Researcher: The target is a Calx-beta domain-containing protein from Sphingobacteriaceae: MKPSMLFICVLALLFTNCKKRDSDNDSSSLMNVRKNGVQWSESKATGTFNTRDSVISIVGVEDKETFTIRFKKPVSGSRIEKFEAASILAPARGSAVISDRYQLDTTKSNKLQILVIENTKKRILGDFYLHLKRKEEAGGKAAETYIYQGRFDVYYEEISL

The starting minibinder is: MSDDYEEGEFSYPDPRDPDAEIIIRQVRKNGRAYLDVIDPNPKRPLTKAQKAAIKADFILNPR

Modeller: All structures and binding changes here are computed predictions, unconfirmed by measurement.

Researcher: Does p.Gln50Glu/p.Pro62Ile disrupt the binder's association with the target?

Modeller: No, predicted association is about the same, so the starting design remains the current lead. In the binder's helix, Glu50 keeps glutamine's contact with target Leu161 and adds Ile159. In its tail, Ile62 touches target Ile98 and Arg101 as proline does, adding a backbone hydrogen bond to Lys135. Binder Ala33 loses target Lys64, possibly offsetting these gains.

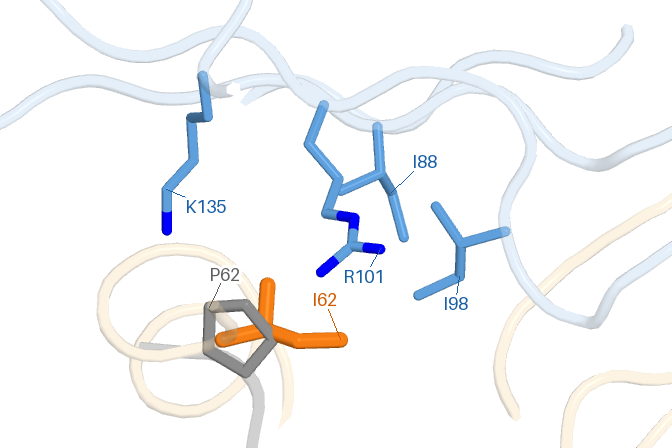
Substitution p.Pro62Ile, old side chain gray and new orange, with target Ile98, Arg101 and Lys135 in blue. Here and below, any dashes link polar atoms that lie close in one sampled model; the text follows the consensus of the predictions, so the two can differ.

Researcher: Is p.Thr47Ser/p.Lys48Arg/p.Ile59Val/p.Leu60Tyr bad news for binding?

Modeller: Yes, predicted binding suffers greatly. The helix's Leu60 lies against target Thr68, Arg70 and Glu84 through Ala86; tyrosine keeps only Glu84 and Ala86 of these, perhaps because its ring fits poorly. Binder positions 59 and 60 also lose their backbone bonds to target Arg101, while 47 and 48 make little contact either way.

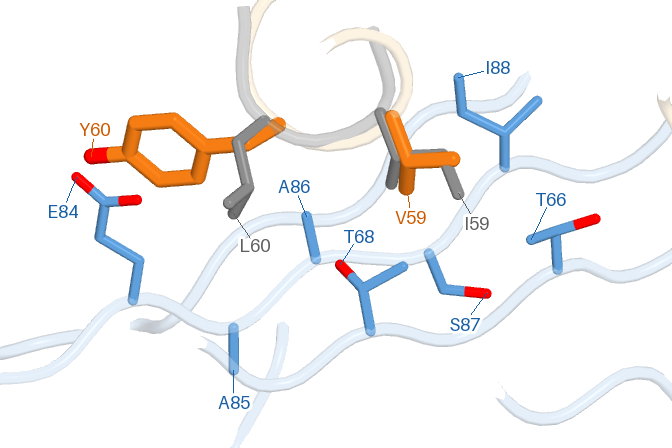
Substitutions p.Leu60Tyr/p.Ile59Val with target Thr68, Glu84 and Ala86.

Researcher: True or false: with p.Tyr5Trp/p.Ala49Gln/p.Ala52Thr/p.Phe58Tyr, the design binds less well than the current lead.

Modeller: True, it is predicted to bind far less well. Along the helix, Gln49 retains target Glu157 and Thr52 extends from target Thr46 to Thr48 and Val59, but Tyr58 only grazes target Ile88, where phenylalanine rests. Its hydroxyl may suit that nonpolar spot poorly. Binder position 5 stays off the interface.

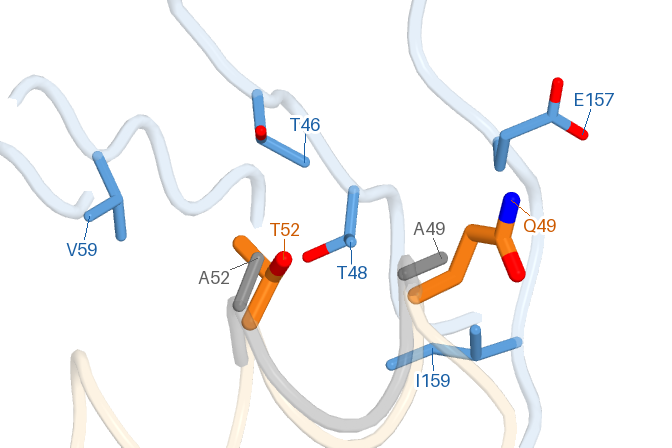
Substitutions p.Ala52Thr/p.Ala49Gln with target Thr46, Thr48, Val59 and Glu157.

Researcher: Does p.Gln50Glu/p.Lys55Ile disrupt association?

Modeller: No, predicted association is promoted, and this becomes the current lead. Binder Glu50 again reaches target Ile159, and binder Ile54 meets target Leu161. On the same helix, Ile55 brushes target Thr66, whereas lysine has no steady partner. Glu50 also appears in a neutral design, so the nonpolar Ile55 may matter, though neither substitution is isolated.

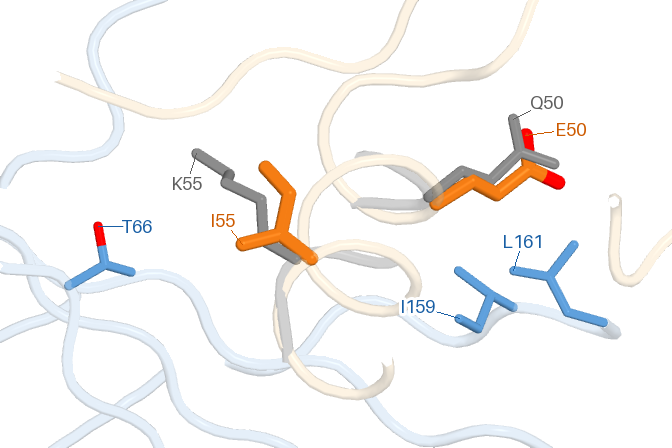
Substitutions p.Gln50Glu/p.Lys55Ile with target Thr66, Ile159 and Leu161.

Researcher: Is p.Arg28Ile/p.Ala52Gln bad news for binding?

Modeller: No, the prediction is neutral, and the current lead stays. Ile28 removes a positive charge on the binder's second strand near target Arg93, and Gln52 adds a hydrogen bond to alanine's contact with target Thr46. Both look helpful, but binder Ala56 and Phe58 lose target Thr68 and Ile88, respectively.

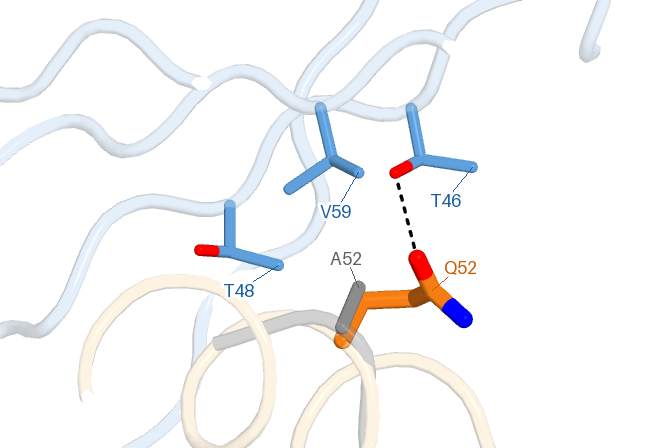
Substitution p.Ala52Gln with target Thr46, Thr48 and Val59.

Researcher: True or false: p.Ile59Thr/p.Leu60Asn weakens binding.

Modeller: False; predicted binding is about as good, and the current lead stands. These helix positions give up some packing, but both now hydrogen-bond to target Thr68, and Asn60 also bonds to the target backbone at Ala85 and Ala86. Small polar side chains apparently can repay lost hydrophobic contact here.

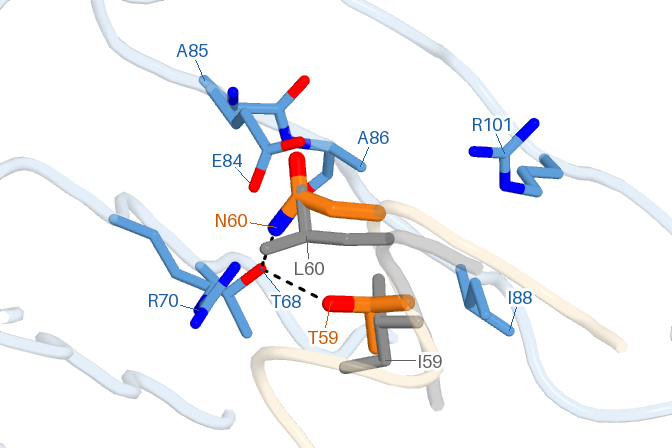
Substitutions p.Leu60Asn/p.Ile59Thr with target Thr68, Ala85 and Ala86.

Researcher: Does p.Asp3Glu/p.Phe58Leu/p.Leu60Phe/p.Pro62Asn disrupt association?

Modeller: Yes, predicted association is severely disrupted. Binder Leu58 keeps target Ile98 but loses Ile88. Phe60 retains leucine's neighbours without its backbone bond to target Arg101, although binder Asn62 gains such a bond. Binder Ala56 and Ile59 leave target Thr68, suggesting a poorly seated helix. Binder position 3 remains unengaged.

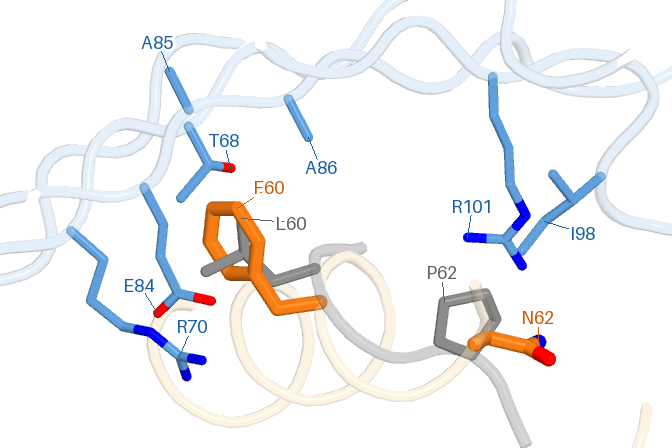
Substitutions p.Leu60Phe/p.Pro62Asn with target Thr68, Arg70 and Arg101.

Researcher: Is p.Phe58Leu/p.Pro62Glu bad news for binding?

Modeller: Yes, modelled binding suffers. Binder Phe58 spans target Ile88 and Ile98, while leucine holds neither. Glu62 preserves proline's contact with target Arg101, so losing the aromatic ring seems the likelier cause.

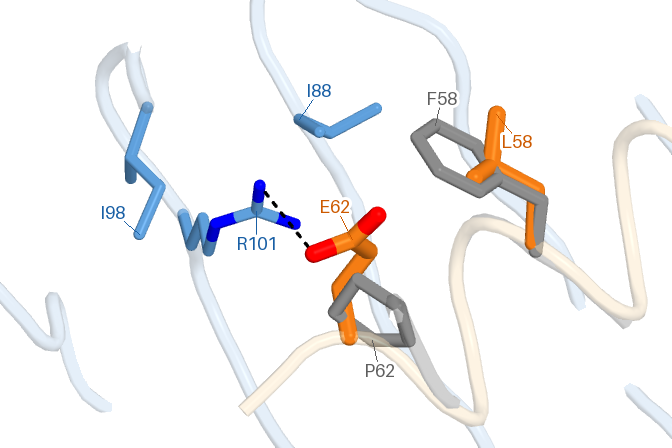
Substitutions p.Pro62Glu/p.Phe58Leu with target Ile88, Ile98 and Arg101.

Researcher: True or false: with p.Gly8Tyr/p.Arg44Asn/p.Ala52Gln/p.Ile59Val, the design binds less well.

Modeller: False; it is predicted to bind better and becomes the current lead. On the binder's first strand, Gly8 only skims target Ala96, whereas Tyr8 rests against target Gly94 and hydrogen-bonds to its backbone. Gln52 bonds to target Thr46, Val59 preserves isoleucine's contacts, and loop position 44 stays unengaged. The pose shifts, pairing binder Ala33's backbone with that of target Asp63. Tyr8 plausibly contributes, but no substitution earns sole credit.

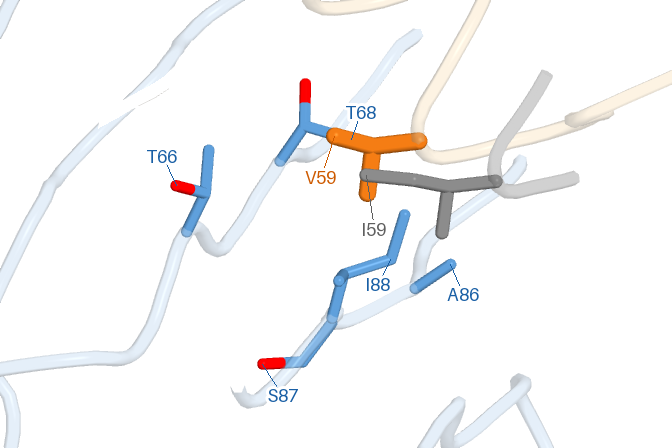
Substitution p.Ile59Val with target Thr66, Thr68 and Ile88.

Researcher: Does p.Tyr8Ser/p.Arg32Glu/p.Glu50Gly/p.Gln52Asn disrupt association?

Modeller: Yes, predicted association drops sharply. The shorter binder residues seem to lack reach: Ser8 loses target Gly94, Gly50 scarcely meets target Ile159 and Leu161, and Asn52 loses the hydrogen bond to target Thr46. On the third strand, Glu32 gives up arginine's faint contact with target Asp63 and Lys64.

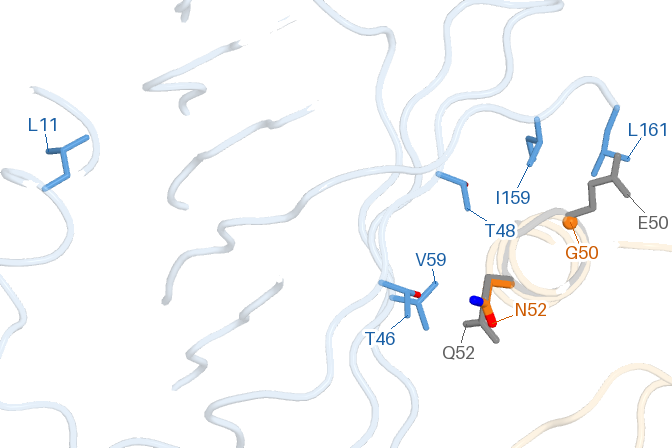
Substitutions p.Gln52Asn/p.Glu50Gly with target Thr46, Ile159 and Leu161.

Researcher: Is p.Lys29Val/p.Ile38Val/p.Gln52Ser/p.Ala56Thr bad news for binding?

Modeller: Yes, binding is expected to suffer. In the helix, Thr56 makes firmer contacts than alanine, including a hydrogen bond to target Thr68. However, Ser52 touches target Thr46 without glutamine's bond, and binder Ala53 loses target Thr48, which may outweigh that gain. Binder strand positions 29 and 38 have no steady partners.

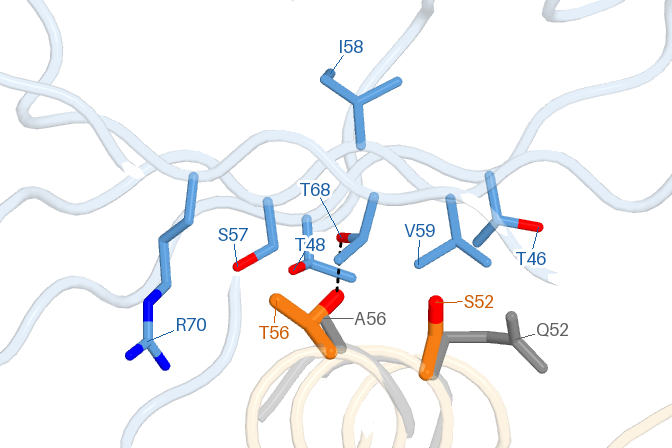
Substitutions p.Ala56Thr/p.Gln52Ser with target Thr46, Ser57, Thr68 and Arg70.

Researcher: True or false: p.Gln26Asn/p.Arg28Val/p.Ala33Lys/p.Ile38Pro weakens binding.

Modeller: True, predicted binding is weaker. On the binder's second strand, Gln26 meets target Ala90 and Val97, while asparagine only brushes Ala90. Val28 removes a charge near target Lys64, and Lys33 gains target Ala90 and Pro91, but the pose shifts and hydrophobic contacts elsewhere disappear. Pro38, though off the interface, may distort the binder's third strand.

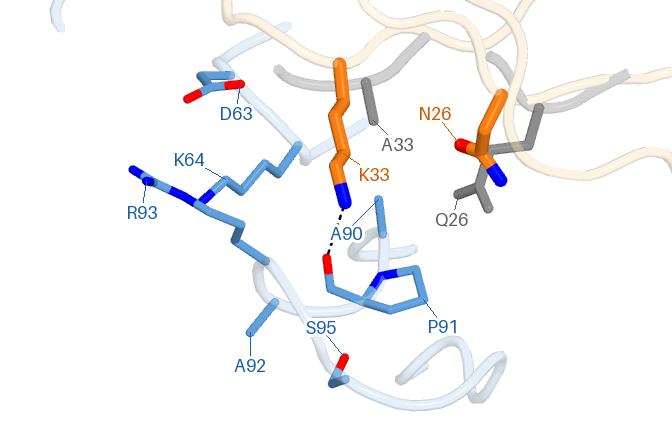
Substitutions p.Ala33Lys/p.Gln26Asn with target Asp63, Lys64, Ala90 and Pro91.

Researcher: Does p.Glu7Lys/p.Ile38Glu disrupt association?

Modeller: Yes, modelled association is disrupted. Neither strand position steadily touches the target before or after. Binder Ala33 loses its backbone pairing with target Asp63, while binder Arg32 gains a salt bridge to target Glu42, so the contacts offer no clear explanation.

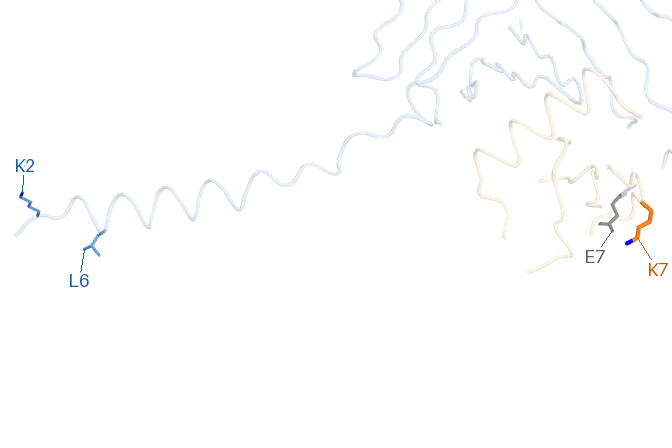
Substitution p.Glu7Lys with target Lys2 and Leu6.

Researcher: Is p.Pro15Arg/p.Ala33Gly/p.Ala53Glu/p.Leu60Arg bad news for binding?

Modeller: Yes, predicted binding suffers. Binder Glu53 and Arg60 form new salt bridges to target Arg70 and Glu84, respectively. But Arg60 also brings positive charge beside target Arg70 and abandons leucine's contacts with Thr68, Ala85 and Ala86, probably a poor trade. Binder Gly33 loses target Lys64, while loop residue Arg15 keeps target Leu161.

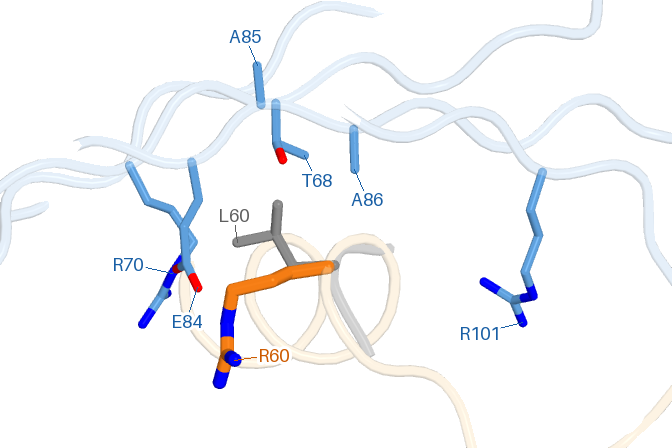
Substitution p.Leu60Arg with target Thr68, Arg70 and Glu84.

Researcher: True or false: with p.Arg25Lys/p.Arg28Ile, the design binds less well.

Modeller: False; it is predicted to bind about as well, and the current lead stays. On the second strand, position 25 remains unengaged, while Ile28 exchanges arginine's proximity to target Lys64 for contact with Ala90. Relieving that like-charge pairing apparently buys little.

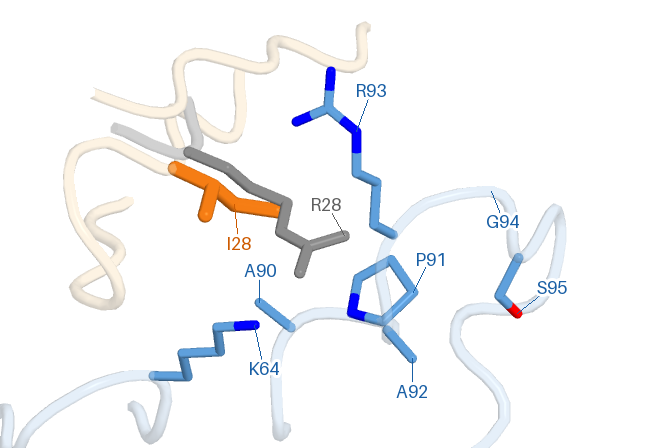
Substitution p.Arg28Ile with target Lys64 and Ala90.

Researcher: Does p.Ile23Thr/p.Lys29Glu disrupt association?

Modeller: No, predicted association is essentially unaffected, and neither substitution is kept. Both second-strand positions lack steady target contacts before and after, and the gains and losses elsewhere seem to balance.

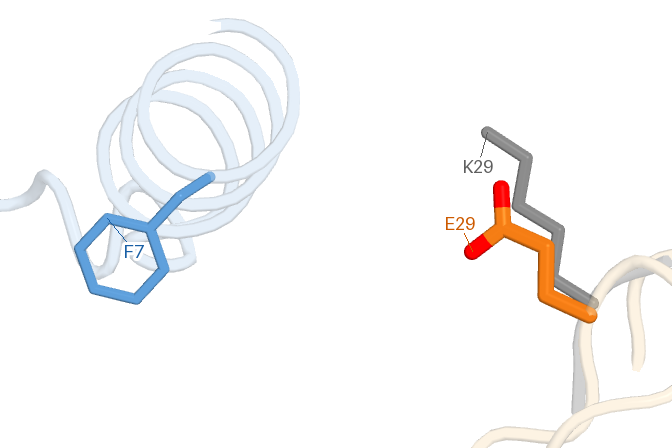
Substitution p.Lys29Glu with target Phe7.

Researcher: Which design comes out best overall?

Modeller: The current lead, carrying p.Gly8Tyr/p.Arg44Asn/p.Gln50Glu/p.Ala52Gln/p.Lys55Ile/p.Ile59Val, is predicted to bind far better than the start, with a confidently modelled interface: MSDDYEEYEFSYPDPRDPDAEIIIRQVRKNGRAYLDVIDPNPKNPLTKAEKQAIIADFVLNPR

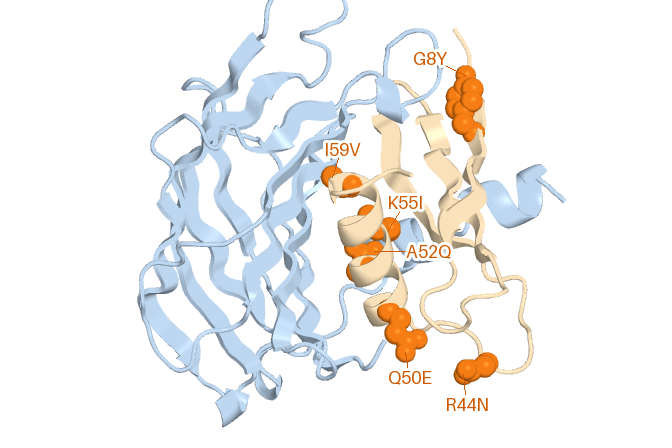
The final complex, with the target pale blue, the binder pale orange and side chains that differ from the start as orange spheres.

Researcher: What does this target want from a binder?

Modeller: The predictions favor a helix lying across the target's strands. At its end, they favor Phe58 against target Ile88, valine or isoleucine at 59, and Leu60 among target Thr68, Arg70 and Ala86, although the hydrogen-bonding pair Thr59 and Asn60 does about as well. Binder Asp57 supplies a salt bridge to target Arg70.

Elsewhere, they favor side chains with reach: Glu50 to target Ile159 and Leu161, Gln52 to target Thr46, and Tyr8 to the target backbone at Gly94. Binder Phe10 covers target Val97 and Ile98, and binder Ala33 pairs with the backbone of target Asp63.

They disfavor designs with rings or arginine at binder position 60, leucine or tyrosine at 58, shortened residues at 8, 50 and 52, or replacements for Ile38. Because substitutions come in groups, each of these preferences is an inference.